# Varying a nanobody against a Streptomyces helicase associated domain-containing protein

The target is a helicase associated domain-containing protein from Streptomyces, or possibly one domain of it: ITPEAAARRRTSRIYPASPGLAHARAYATLNGHLACSKDTHHDGFALGDWLTQKRRAARQGRLSPTTAHALENLDPWWCPPWPHPWQRTYQQAKLHHHTGQDHCPTLQQWTEQQRTHWTTLHPTQQKLLSAIGIHPG

The starting binder is a 117-residue nanobody: EVQLVESGGGLVQPGRSLTLSCAASGSISDSDRMGWYRQAPGKQRELVAAISGDTDGYADSVKGRFTISRDNAKNSIYLQMNSLRPEDTALYYCARAKVIVAATEYWGQGTQVTVSS

A model of the two together, with the target as the first chain:
């Protein structure tokens, strides 16, 4: 099988969905989540805007089940019941989370706020933070 | 506990190639999200390449030069780095995520790549 044939097969398997889903899949594969900013583009596609529109449709009960399932398979928390800015900052904290790495000062402050106000967090937020070593203070 | 061990780093001249390897202590599957990150001195860690199932993705700075691949039989992923530039100098880390809901990623200790000026 030639490199071009292999590339064509991979492209073919992405196309049956929408162009937005294809970009979301590639972004999630690279980044491990869909918690990008509204201004985020992927290969020239306005992915952040597209996801914002899909989140709005989902909250209004107007998102097709096929699209919802596809997005959930890429990131179960693509449209969480808590504010999107929290999910964005969580993903930044997760990226910096490993033994032996310094946190940036902005994330340190955010992290302490989570510890201080732990009981106001959604139970799933608590689980996500715990998995990256952030525990109530 | 899953362990990841990177290897293949070293000192190379600009324009040359290098292959990084990452061996996992447990079985890896197509559903695992595996990736390479890098961190240069004084800079934030950045995503380089990742693979999950039939999909791969690359940072803009390395597209066309780097290729990620997976060999499940050897419990390994690889990063083929071609046309290396001085700005590719960094500590390269392998990362593995089994389930995004669990919010758990496993990281190696890193392998240094230095592209001499």

Residues are numbered sequentially along each chain, not by an antibody scheme. All structures and binding outcomes here are computed predictions, not measurements.

The target site includes a helical stretch from R25 to N31, followed by G32. It also takes in the loop residue D43, a patch around L74 and P76, and K94, H98 and Q101.

At the start, the binder's framework residue L47 and CDR2 residues A50 and T55 lie against that helical stretch, while its CDR3 reaches target P76. Binder K63 forms a salt bridge with target D43. Each trial alters the incumbent, the best design so far.

## D56A and I100V

Binder D56, in CDR2, grazes target T29, and binder I100, in CDR3, grazes target G32. Is predicted binding worse or better with D56A and I100V?

Worse, and the variant has no reliable pose. One change removes a charge and the other a methyl group, but their effects cannot be separated here.

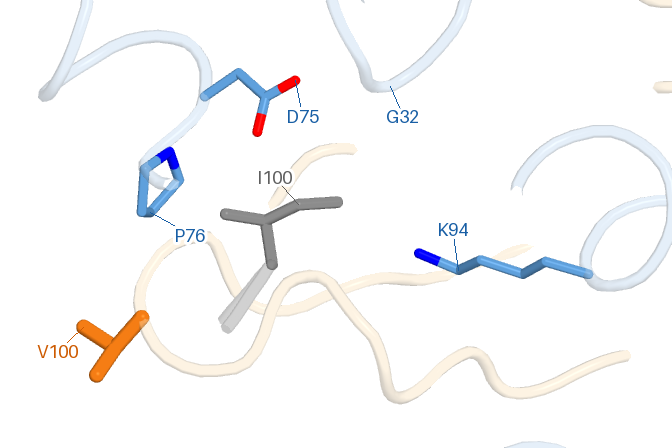
I100V is overlaid on the earlier pose near target G32, D75, P76 and K94, with the old side chain gray, the new one orange and target residues blue. Here and below, any dashes link polar atoms that lie close in one sampled model; the text counts only contacts that most of the models share.

## D54R and I100T

Binder D54, in CDR2, has no steady partner, while I100 sits at the edge of target G32. Do D54R and I100T leave the target bound more firmly?

No, less firmly, the prediction says, and the placement becomes uncertain. Either the charge reversal or the smaller, more polar threonine could be responsible.

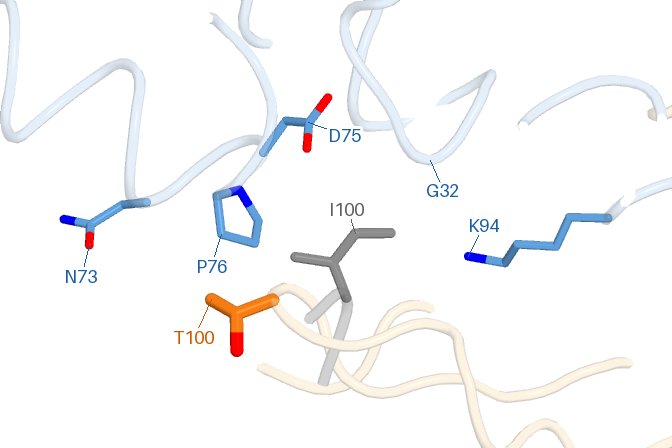
I100T is shown with target G32, N73, D75, P76 and K94.

## D54F and T55G

Next to the unengaged D54, binder T55 rests against target R25. Do D54F and T55G hurt binding?

Yes, they are predicted to hurt it, with no clear pose emerging. Glycine removes the side chain that meets R25 and may loosen CDR2, though the bulky phenylalanine could also contribute.

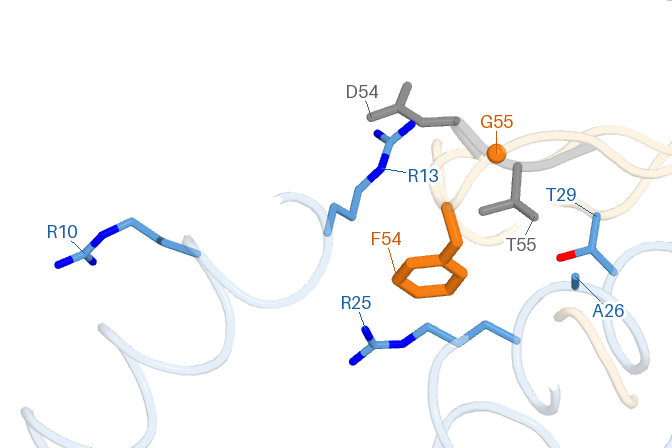
T55G and D54F are shown with target R10, R13, R25, A26 and T29.

## A103G

Binder A103, in CDR3, just brushes target K94. What should we expect A103G to do to binding strength?

Probably weaken it. The variant cannot be placed with confidence. Glycine gives up a methyl group and frees the backbone, which may make the loop's binding shape harder to hold.

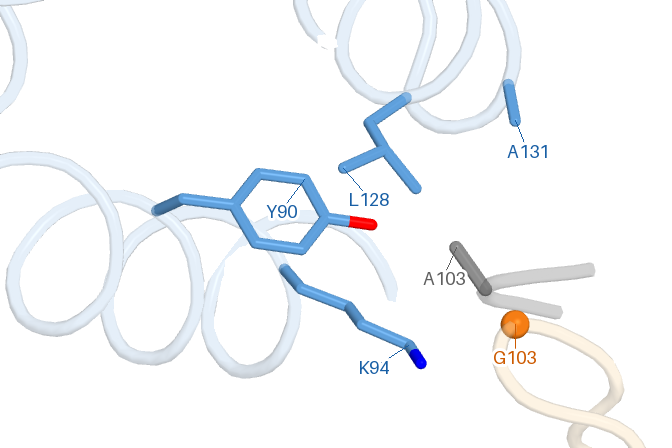
A103G is shown with target Y90, K94, L128 and A131.

## A103L

This change enlarges the same binder alanine beside target K94. Is A103L an improvement over the incumbent?

No, it is a predicted step backward, again without a dependable pose. Since both glycine and leucine lose, the position may need a side chain but have room for only a small one.

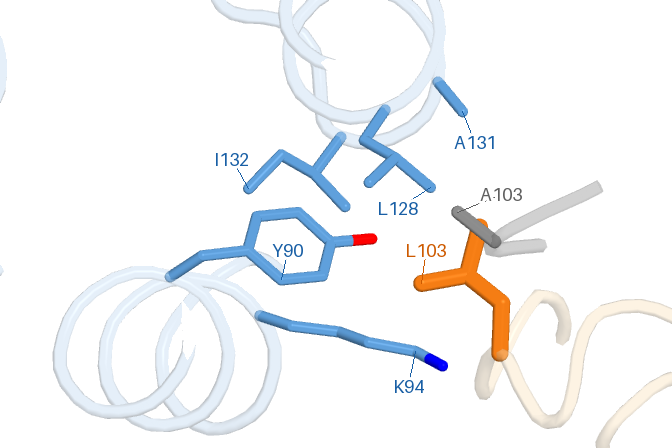
A103L is overlaid on the earlier pose near target Y90, K94, L128, A131 and I132.

## D56A and T104F

Binder D56 lightly touches target T29, and binder T104, in CDR3, makes no lasting contact. With D56A and T104F, does predicted binding go up, go down or stay flat?

Up, and both changes enter the incumbent. A56 now skims target A26, and F104 skims target H98. Less polar side chains may suit these edges of the site, but such light contacts explain little. D56A also appears in a losing pair, and neither change is tested alone.

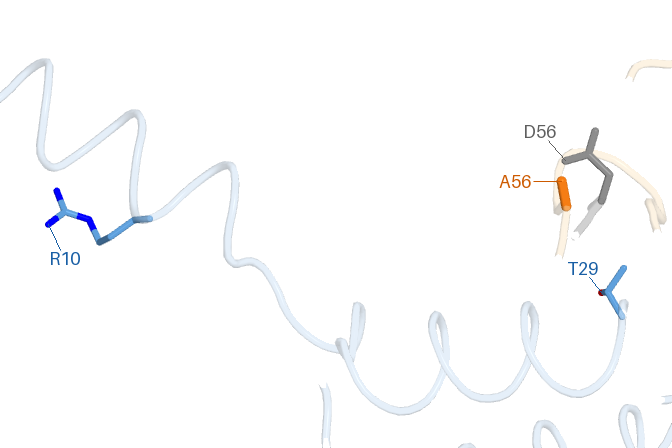
D56A is shown with target R10 and T29.

## A50I and S52D

Binder A50 nestles against target T29 and L30, while binder S52 grazes target R25 and T29. Is modelled binding worse or better with A50I and S52D?

Far worse, with no trustworthy pose. Branched isoleucine may crowd the helix, and aspartate may be costly to shield from water, even near an arginine.

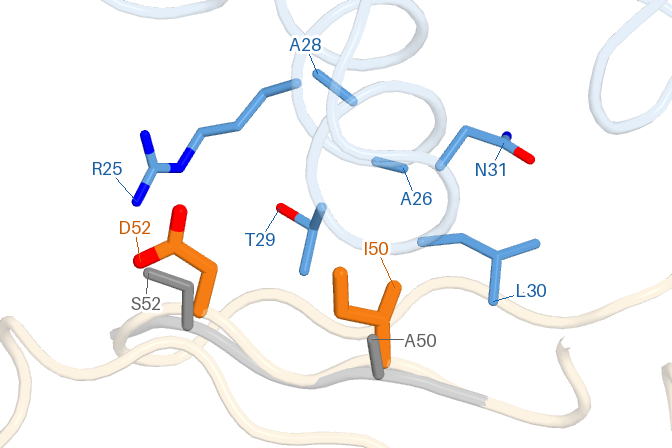
A50I and S52D are overlaid on the earlier pose near target R25, A26, T29 and L30.

## T55E and I100D

In the incumbent, T55 hydrogen-bonds to target R25 and lies against both R25 and A26. Binder I100 leans on target A28. Do T55E and I100D give a firmer hold?

No, the predicted hold is less firm. E55 touches target R25 and T29 but lacks the hydrogen bond. D100 has no steady partner, and binder V101 loses its contact with target P76. Aspartate is plausibly a poor match for a nonpolar spot, although either change could drive the loss.

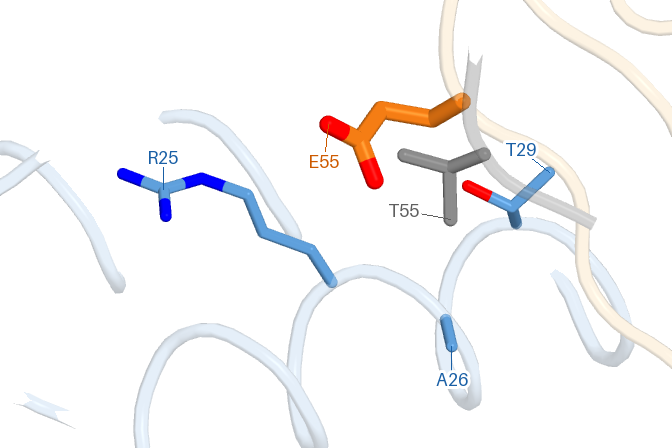
T55E is shown with target R25, A26 and T29.

## G57L

Binder G57, in CDR2, lies just within reach of target A26, T29 and L30. Does G57L improve on the incumbent?

No, it is a large predicted step backward, and no convincing pose remains. Glycine probably lets the backbone approach the helix more closely than leucine allows.

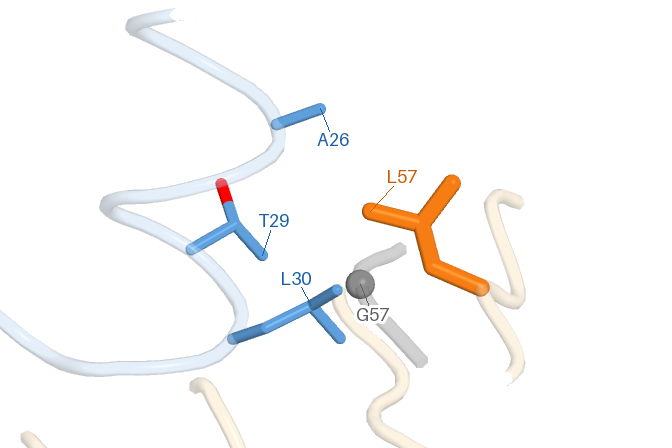
G57L is shown with target A26, T29 and L30.

## A50W

Binder A50 presents a single methyl group to target T29 and L30. What is A50W expected to do to binding?

Probably weaken it greatly. The pose becomes unreliable. Together with the loss involving isoleucine, this suggests a close fit with little room for bulk.

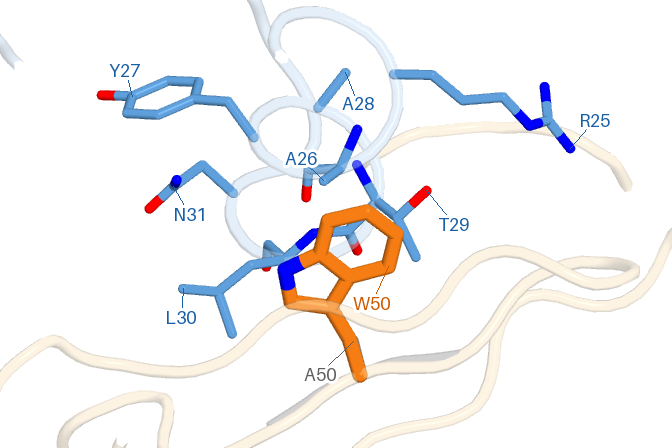
A50W is overlaid on the earlier pose beside target R25 through N31.

## V101N

Binder V101, in CDR3, rests on target P76. Is V101N an improvement over the incumbent?

Yes, a predicted improvement, and it is carried forward. N101 keeps the proline contact and adds a backbone hydrogen bond to target K94, while binder Y37 loses its packing against target L95. Asparagine tolerates more backbone shapes than valine, so it may let the loop settle where that bond can form.

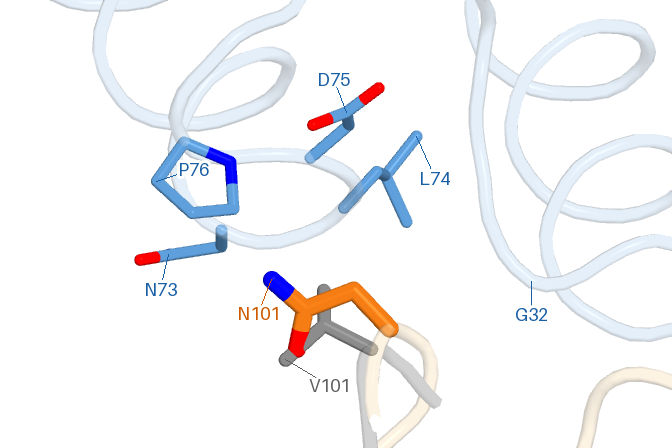
V101N is shown with target G32, N73, L74, D75 and P76.

## S52V

Binder S52 now only brushes target T29. Up, down or flat: where does S52V send computed binding?

Flat, so the incumbent keeps serine. Valine sits more fully against T29, but the added contact apparently brings no net benefit.

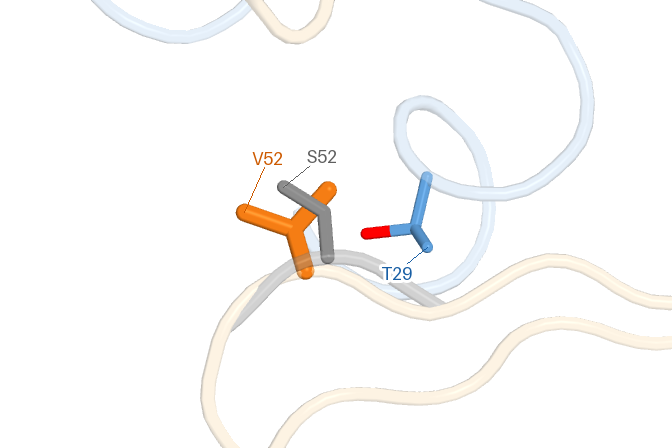
S52V is shown with target T29.

## R33K and T55Q

Binder R33, in CDR1, hydrogen-bonds to the backbone of target T29 and L30. Binder T55 lies against target R25 and A26. Is predicted binding worse or better with R33K and T55Q?

Far worse, with no settled pose. Lysine keeps the charge but lacks arginine's broad, flat array of hydrogen-bond donors, which suits exposed carbonyls at a helix end. That may explain the loss, though T55Q could share the blame.

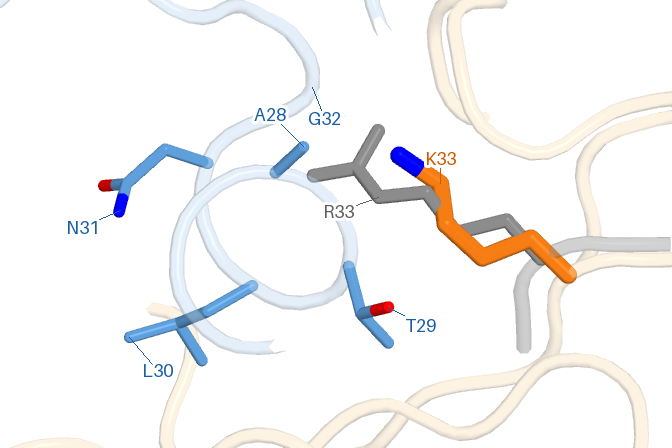
R33K is shown with target A28 through G32.

## R33F and F104M

Binder R33 holds the target backbone at T29 and L30, while binder F104 grazes target H98. Do R33F and F104M leave the target more firmly bound?

No, far less firmly in the prediction, and the placement is again uncertain. Phenylalanine's ring cannot donate arginine's hydrogen bonds, a likely cause that this pair does not isolate.

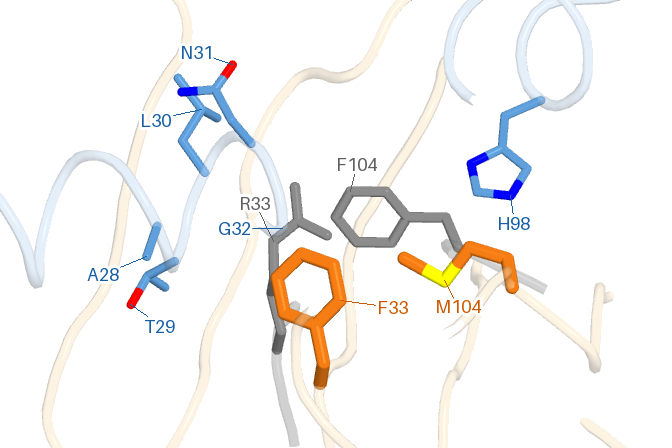
R33F and F104M are shown with target A28 through G32 and H98.

## V99S and E105D

In the binder's CDR3, V99 has no steady target contact and E105 only just reaches target H98. Do V99S and E105D hurt binding?

No, they are predicted to help, and both are kept. Neither new residue steadily touches the target, but binder I100 gains packing against target G32. The pair may reshape the loop, since their own contacts do not explain the gain.

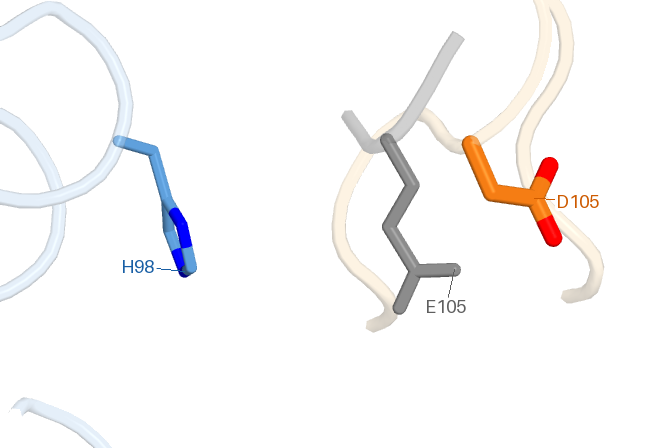
E105D is shown with target H98.

## What this target wants from a binder

The best design overall carries D56A, V99S, V101N, T104F and E105D, and its predicted binding is far better than the start's: EVQLVESGGGLVQPGRSLTLSCAASGSISDSDRMGWYRQAPGKQRELVAAISGDTAGYADSVKGRFTISRDNAKNSIYLQMNSLRPEDTALYYCARAKSINAAFDYWGQGTQVTVSS

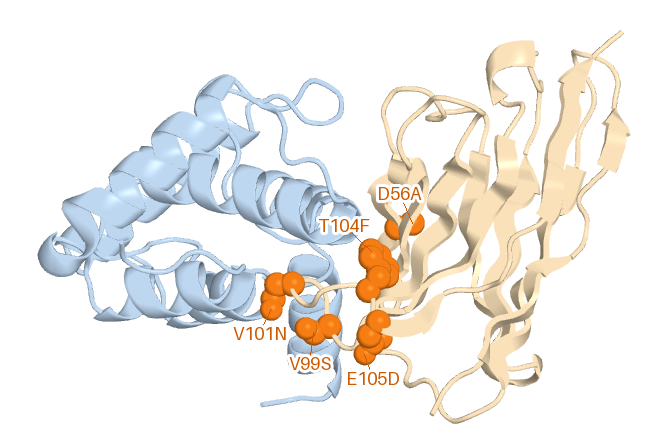
The final complex shows the target in pale blue and the binder in pale orange, with side chains that differ from the start as orange spheres.

The final interface is confidently modelled. Along the target's R25 to N31 helix, the predictions favor binder R33 donating hydrogen bonds to the backbone, small A50 against T29 and L30, and nonpolar L47 against L30. They also favor keeping binder G57, and T55 beside target R25 and A26, although positions 33 and 55 are only varied in pairs.

In CDR3, they favor hydrophobic I100 against target A28 and G32, and small A103, now against target H98. Binder N101 rests on target P76, hydrogen-bonds to the backbone of target L74 and makes a backbone hydrogen bond to target K94. From the framework, K63 forms a salt bridge with target D43, and Q44 hydrogen-bonds to target Q101.

The predictions argue against bulk at binder positions 50 and 57, and against glycine or leucine at 103. More tentatively, they discourage replacing R33 or T55, or making I100 smaller or polar.